Recognition of an endolysin surface by a helical minibinder

The endolysin surface covered by this 88-residue minibinder is a patchwork of loops, helical segments and a little strand. It offers exposed backbone for hydrogen bonding, nonpolar side chains for packing, and a scattering of lysines and acidic residues. All structures and binding effects described here are computed rather than observed.

Target sequence: MKKTSKVGRDLIKKYEGYSANAYVCPAGVATIGFGTTKIQGKPVQMGMKITTDEANAFLEEDLFVFEEAVNSLVKVDITQNEFDALVSFTYNVGIGAFKGSTLLKMLNQNKKSDAAEQFLRWNKANKKELPGLTRRRTAERELFLKV

Starting binder sequence: MKYKSKNPVAIVLRLFIKVLEEGISEEKFQKEWKKVMDEVEDKMTEEELTIVEQQKQAINKFMAKNDNELLKIILKHFKKELEEIESQ

Predicted structure:
């Protein structure tokens, strides 16, 4: 069972952003660090402040369920870079989206080049491209392809 | 009171509220998302699209963690936003 490497965590951190102080995300949830919403099983409270070291530890914990999902759903041998890219993707789009994706279907047929191209398709709200998603999907594809 | 706003953001918020109240699967949520967005996407600004995409991603994350406490917080937030739009 793989766990996300520093390379994968750095990719996630780049696109999730960072705040030492609690803020309210667009869905109305108090959020801190690299997107953490619960600490030790309790929701983040407004006014809370954390260190960078704490934020990194919380991100590692936040990733467990997504790492478990990728390890369970991928049925072929993959590299650490491929795993890291898939965790970043799944963390952003959701486990159900990954489970139902053509990306996963192609990957499980060992069609890794075809799977890599599927990242780029996940750059839209529905039919309209969102540039921030395009940048993230491109970076995830590049990591996935990196030897 | 009985009026439902045709504001595209309000329509998306009603979808989110329905998803959160009924507890539907992520797979069914994706199908409903497509249906709603096929109708309203062209009426939304890039800023509005970015915000609703972030809201959708948050729902998916907390459903994946099975975090009912945070899902209730999100539900209350979306209901408040919808009420604000519909009071205009």
């Amino acid at each position: 069972m793989k766990k996300t490497s520093k390379v994968g965590r750095d990719l996630i951190k780049k696109y999730e952003g960072y705040s030492a102080n609690a803020y309210v995300c667009p869905a109305g949830v108090a959020t801190i660090g690299f997107g953490t919403t619960k600490i030790q099983g309790k929701p983040v409270q407004m006014g809370m402040k954390i260190t960078t070291d704490e934020a990194n530890a919380f991100l590692e914990e936040d990733l467990f369920v997504f790492e478990e999902a990728v390890n369970s759903l991928v049925k072929v041998d993959i590299t650490q870079n491929e795993f890291d890219a898939l965790v970043s993707f799944t963390y952003n789009v959701g486990i159900g989206a990954f489970k139902g994706s053509t990306l996963l279907k192609m990957l499980n047929q060992n069609k890794k080049s075809d799977a890599a191209e599927q990242f780029l398709r996940w750059n839209k709200a529905n039919k309209k491209e969102l540039p921030g998603l395009t940048r993230r999907r491109t970076a995830e594809r590049e990591l996935f392809l990196k030897v | 009171m009985k009026y439902k706003s045709k504001n595209p953001v309000a329509i998306v918020l009603r979808l989110f509220i329905k998803v959160l109240e009924e507890g539907i699967s992520e797979e069914k949520f994706q199908k409903e998302w497509k249906k709603v967005m096929d109708e309203v996407e062209d009426k939304m600004t890039e800023e509005e699209l970015t915000i609703v995409e972030q809201q959708k991603q948050a729902i998916n994350k907390f459903m994946a963690k099975n975090d009912n406490e945070l899902l209730k917080i999100i539900l209350k937030h979306f209901k408040k936003e919808l009420e604000e739009i519909e009071s205009q």

The binder's second helix lies along the target loop from Ala125 to Lys128 and reaches target Gly96. Its third helix passes target Pro26, Tyr91 and Asn92, while the following loop and fourth helix cover target Ala27, Val29, Lys38 and Pro43. Each candidate is made from the running best, initially the starting design, and every replacement is in the binder.

1. The first candidate changes Glu26 to Gln, Glu46 to Asp, Leu70 to Lys and Ile74 to Leu. On the target, the original residues touch Gly96, Pro131, Lys38 with Pro43, and Ala27 with Val29, respectively. As a variant of the running best, it is predicted to be a far weaker binder. No reliable bound arrangement emerges. Repulsion between the new lysine and target Lys38 may contribute, but the replacements cannot be separated.

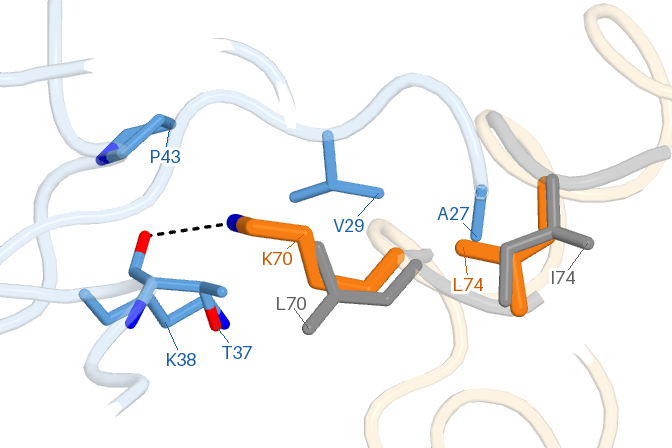
Leu70 to Lys and Ile74 to Leu near target Ala27, Val29, Lys38 and Pro43, with old side chains gray, new ones orange and target residues blue. Here and below, any dashes link polar atoms that lie close in one sampled model; some don't hold up in repeat predictions, and the text doesn't count them.

2. Glu26 to Asp, Gln30 to Thr, Glu41 to Asp and Lys65 to Arg come together. The first two positions meet target Gly96 and, faintly, Ala97; Glu41 hydrogen-bonds to the target backbone from Asn126 to Lys128, and Lys65 pairs with target Asp62. In silico, affinity declines relative to the running best. Asp41 gains a salt bridge to target Lys127 but no longer reaches Lys128, and binder Trp33 and Asp38 lose contacts with the same loop. The shorter acid may fit this loop less well.

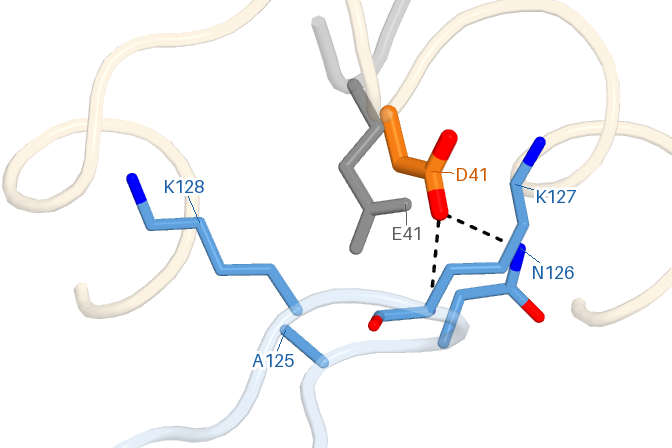
Glu41 to Asp beside target Ala125, Asn126, Lys127 and Lys128.

3. The third helix receives Gln57 to Gly, Ala58 to Glu, Lys61 to Glu and Phe62 to Asn. Gln57 hydrogen-bonds to target Asn92, Ala58 grazes target Ala27, Lys61 pairs with target Glu16, and Phe62 covers target Val29 and Thr37. Swapping these in is expected to leave a much weaker binder. Its placement is uncertain, although a reversed charge facing target Glu16, a helix-weakening glycine and lost aromatic packing are all plausible costs.

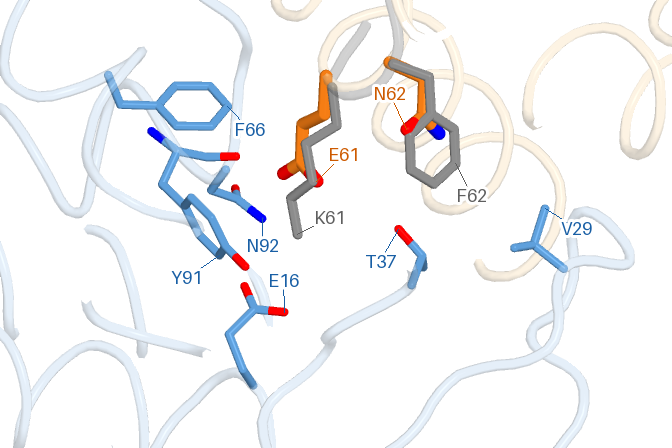
Lys61 to Glu and Phe62 to Asn, overlaid on the earlier design's pose near target Glu16, Val29, Thr37 and Tyr91.

4. This candidate combines Glu26 to Leu, Met37 to Gln, Lys61 to Leu and Asp67 to Trp. The first two originals rest against target Gly96 and Asn126; the others form salt bridges with target Glu16 and Lys38. Computed binding comes out far weaker than for the running best, with no dependable picture of the complex. Removing both charged partners is a likely burden.

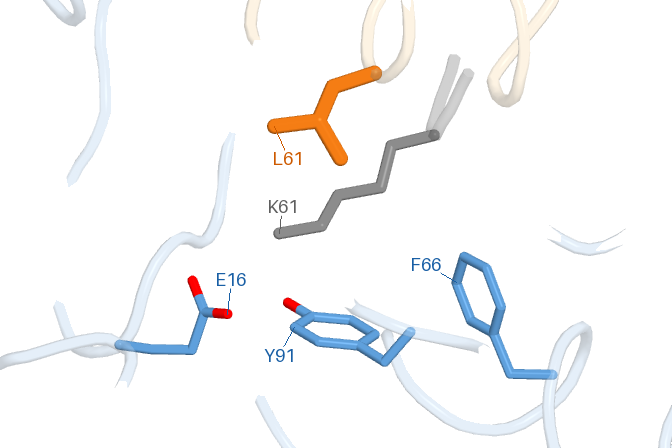
Lys61 to Leu, overlaid on the earlier design's pose near target Glu16, Phe66 and Tyr91.

5. Leu70 to Asn and Ile74 to Met alter the fourth helix, where leucine touches target Lys38 and Pro43 and isoleucine touches target Ala27 and Val29. Judged against the running best, the modelled hold is neither clearly firmer nor looser, and the pair is not kept. Asn70 rests on target Val29, while Met74 preserves the isoleucine's partners. This patch seems to tolerate some variety in uncharged side chains.

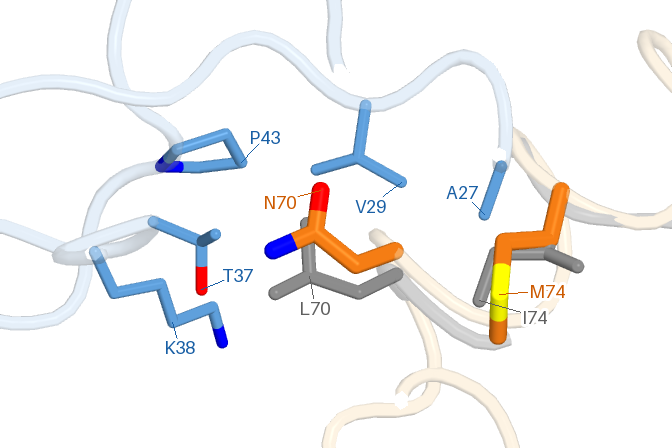
Leu70 to Asn and Ile74 to Met near target Ala27, Val29, Lys38 and Pro43.

6. Glu27 to Lys accompanies Gln55 to Glu. Glu27 has no persistent partner, whereas Gln55 lies against target Pro26 and hydrogen-bonds to its backbone. This variant of the running best is predicted to be a weaker binder. Lys27 finds no partner either, and Glu55 keeps the packing but loses the bond. A likely reason is that a carboxylate, unlike an amide, cannot donate a hydrogen bond to a backbone carbonyl.

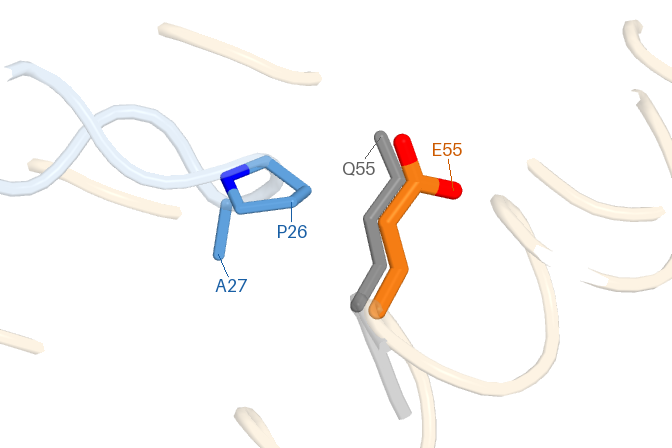
Gln55 to Glu beside target Pro26 and Ala27.

7. The replacements are Asp38 to Val, Glu46 to Pro, Glu53 to Lys and Asp67 to Arg. The aspartates pair with target Lys127 and Lys38, Glu46 touches target Pro131, and Glu53 lies on target Leu130 and Leu133. Computed affinity falls steeply relative to the running best. No trustworthy pose is found; stripping acids and adding positive charge probably suits these lysine-bearing loops poorly.

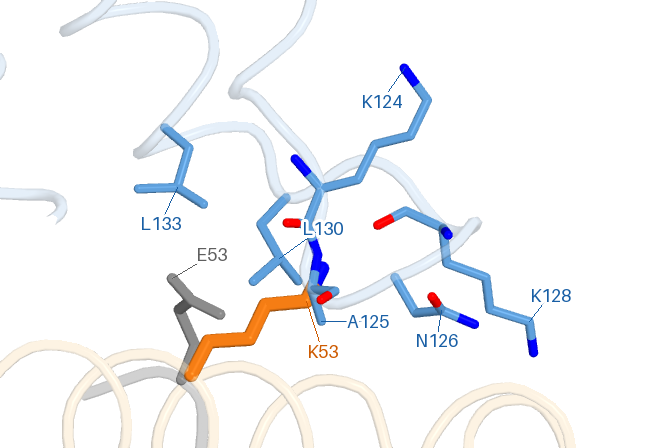
Glu53 to Lys, overlaid on the earlier design's pose near target Ala125, Lys128, Leu130 and Leu133.

8. Asp42 to Asn and Lys61 to Arg change the residues that form salt bridges with target Lys128 and Glu16, respectively. Swapping them in is expected to leave an about equally good binder, so the starting design stays. Asn42 only brushes target Lys128, while Arg61 keeps its salt bridge and adds contacts with target Phe66 and the Tyr91 backbone. The effects may cancel, or each may be small.

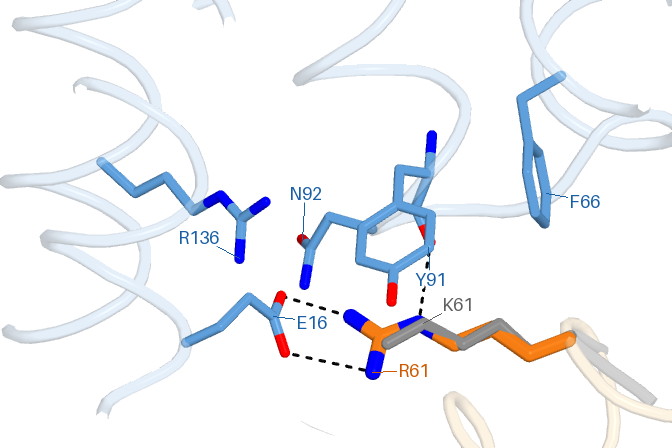
Lys61 to Arg among target Glu16, Phe66, Tyr91 and Asn92.

9. Glu26 to Gln is paired with Glu53 to Leu. Glu26 hydrogen-bonds to the backbone of target Gly96, and Glu53 lies against target Leu130 and Leu133. Predicted binding comes out stronger, and this candidate becomes the running best. Gln26 makes only glancing contact, Leu53 and binder Leu49 settle on target Ala125, and binder Gln57 gains a hydrogen bond to target Glu16. Leucine plausibly suits this nonpolar neighborhood better than a carboxylate, though neither replacement is tested alone.

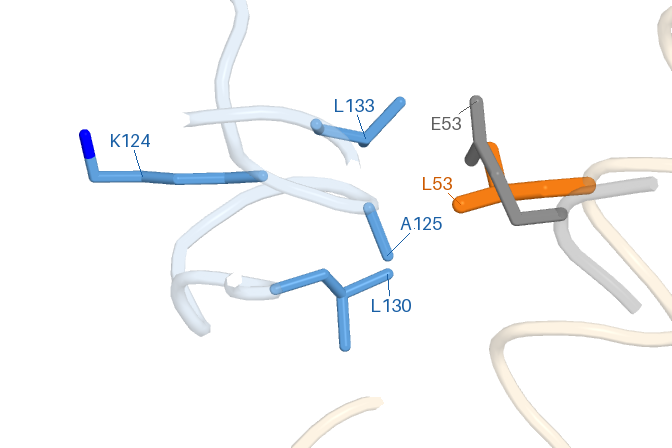
Glu53 to Leu near target Lys124, Ala125, Leu130 and Leu133.

10. Next come Gln26 to His, Met44 to Leu, Leu49 to Val and Leu70 to Lys. Gln26 skims target Ile95 and Gly96, the Met44 backbone bonds to target Lys128, Leu49 touches target Ala125 and Lys128, and Leu70 touches target Lys38 and Pro43. Against the running best, the modelled hold is looser. Val49 shifts to target Leu130, binder Trp33, Asp38 and Leu44 lack the earlier hydrogen bonds, and Lys70 sits close to target Lys38. A slacker grip on the loop and charge repulsion may both contribute.

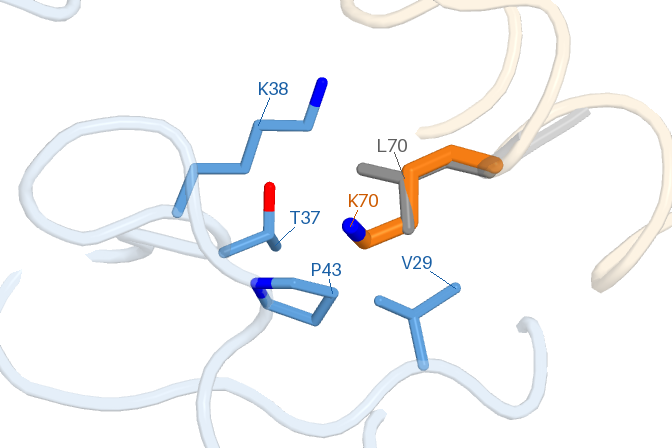
Leu70 to Lys beside target Val29, Thr37, Lys38 and Pro43.

11. Ile51 to Met joins Asp67 to Ser. Ile51 grazes target Pro26, while Asp67 forms a salt bridge with target Lys38. As a variant of the running best, this is predicted to be a far weaker binder. Met51 remains peripheral, Ser67 scarcely reaches the lysine, and binder Asp38 and Gln57 lose polar contacts elsewhere. The missing charge at position 67 is the likeliest local cause.

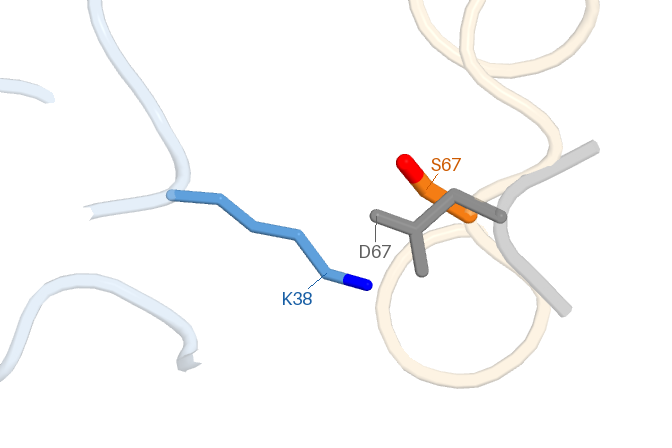
Asp67 to Ser beside target Lys38.

12. Glu46 to Pro and Gln55 to Arg replace residues touching target Leu130 and Pro26, respectively. In silico, affinity drops sharply from the running best. Arg55 retains the glutamine's contacts, but Pro46 has no lasting partner, and binder Asp38, Leu53 and Gln57 each lose an interaction. Proline may disturb how the third helix sits, although a cost from arginine cannot be excluded.

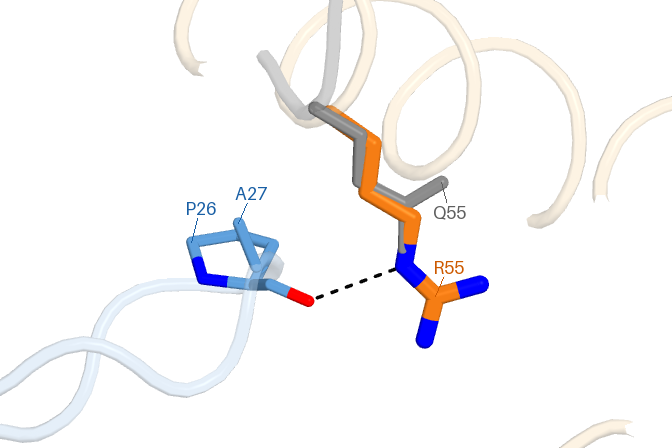
Gln55 to Arg beside target Pro26 and Ala27.

13. This candidate carries Glu27 to His, Lys34 to Tyr, Asp38 to Ser and Lys56 to Thr. Asp38 hydrogen-bonds to target Asn126 and pairs with target Lys127; the other three touch the target only lightly. Swapping in the set is expected to weaken binding. Tyr34 leans on target Asn126 and Ser38 keeps the hydrogen bond, but the salt bridge disappears, as do hydrogen bonds from binder Trp33 and Gln57. The added packing apparently fails to offset these losses.

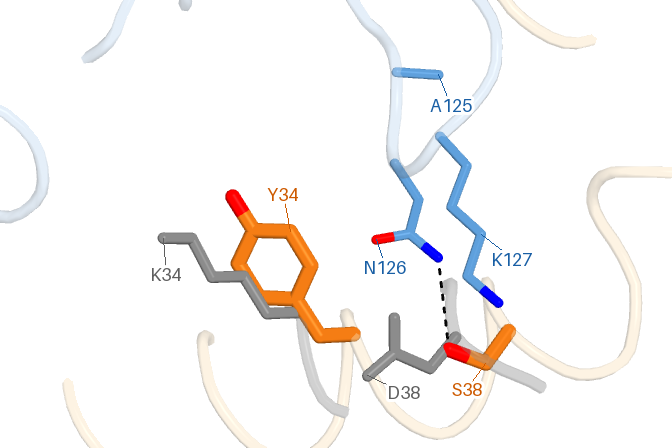
Asp38 to Ser and Lys34 to Tyr near target Ala125, Asn126 and Lys127.

14. Glu41 to Ile, Gln55 to Arg, Asp67 to Ala and Glu69 to Pro are combined. Glu41 grips the target backbone from Asn126 to Lys128, Gln55 bonds to target Pro26, and the other two acids pair with target Lys38. Computed binding comes out far weaker than for the running best. The complex cannot be modelled with confidence, perhaps because polar anchors are removed from two separate patches.

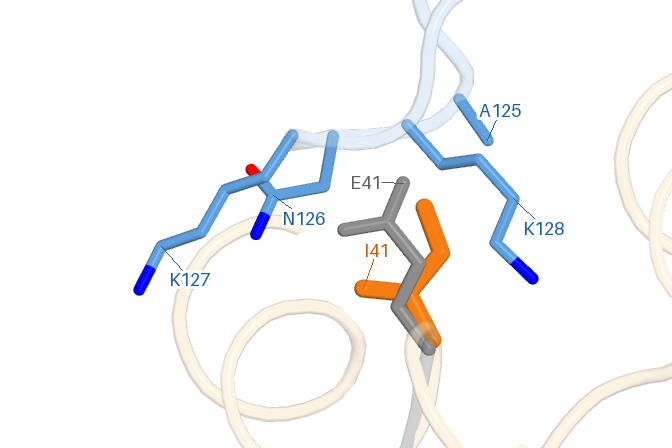
Glu41 to Ile, overlaid on the earlier design's pose near target Asn126, Lys127 and Lys128.

15. Ile51 to Thr, Lys65 to His, Ile73 to Thr and Ile74 to Thr come together. Ile51 grazes target Pro26, Ile73 grazes target Gly28 and Val29, Ile74 covers target Ala27 and Val29, and Lys65 pairs with target Asp62. Judged against the running best, the predicted hold is firmer, and all four are carried forward. His65 and Thr74 hydrogen-bond to the backbone of target Asp62 and Ala27, respectively, Thr73 rests on target Val29, and Thr51 stays peripheral. Together these contacts may outweigh the salt bridges lost at binder positions 65 and 69.

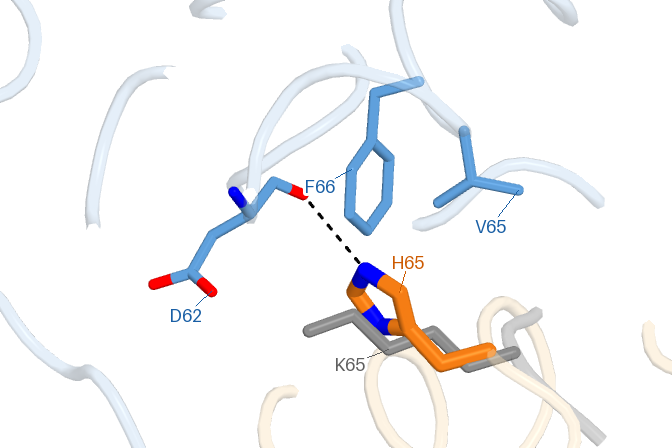
Lys65 to His near target Asp62, Val65 and Phe66.

16. The replacements are Gln30 to Val, Lys56 to Glu, Phe62 to Asn and Asp67 to Glu. On the target, the originals meet Ala97, Val93 (faintly), Val29 with Thr37, and Lys38, respectively. This variant of the running best is predicted to be a weaker binder. Val30 adds contact with target Gly96 and Glu67 preserves the salt bridge, while Asn62 trades aromatic packing for a hydrogen bond to target Thr37. Losing the ring is a plausible cost, though it is not isolated.

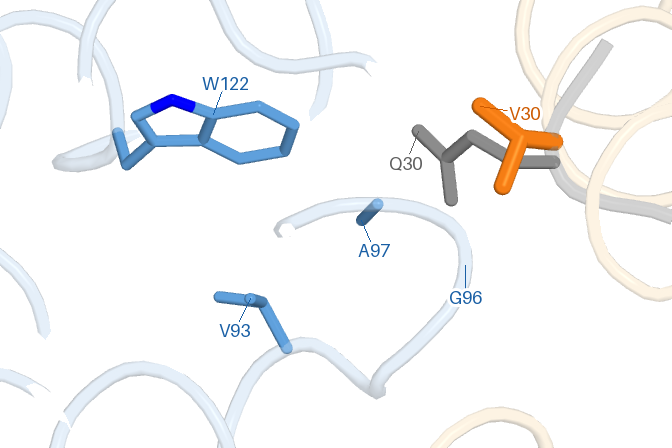
Gln30 to Val near target Val93, Gly96, Ala97 and Trp122.

The best design overall is candidate 15, predicted to bind far better than the start. It carries Glu26 to Gln and Glu53 to Leu from candidate 9, plus Ile51 to Thr, Lys65 to His, Ile73 to Thr and Ile74 to Thr.

Final binder sequence: MKYKSKNPVAIVLRLFIKVLEEGISQEKFQKEWKKVMDEVEDKMTEEELTTVLQQKQAINKFMAHNDNELLKTTLKHFKKELEEIESQ

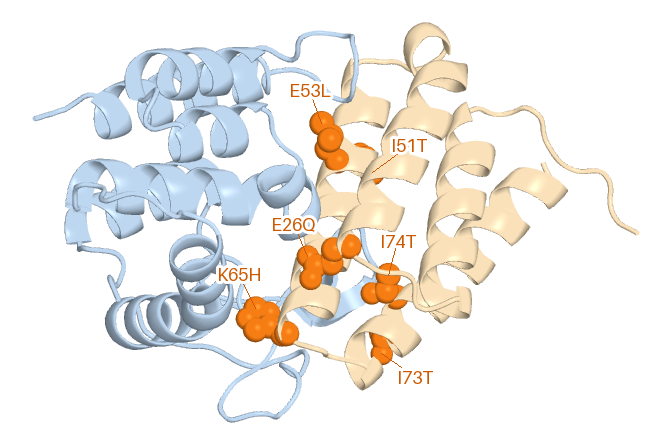
The whole final complex, with the target pale blue, the binder pale orange and side chains that differ from the start as orange spheres.

The predictions favor a binder that meets the target's lysine-bearing loops with acids: Asp38 against target Lys127, Glu41 along the target backbone from Asn126 to Lys128, and Asp67 against target Lys38. They favor nonpolar side chains between these anchors, with Leu49 and Leu53 on target Ala125 and Phe62 over target Val29 and Thr37. Exposed target backbone is well served by hydrogen-bonding side chains such as binder Gln55, Gln57, His65 and Thr74, and binder position 61 appears to accept lysine or arginine. Because every replacement comes in a group, these preferences remain inferences. On that evidence, the predictions argue against removing the anchoring acids, shortening Glu41, giving up the ring of Phe62 or the positive charge at 61, and placing proline at 46, an acid at 55 or lysine at 70.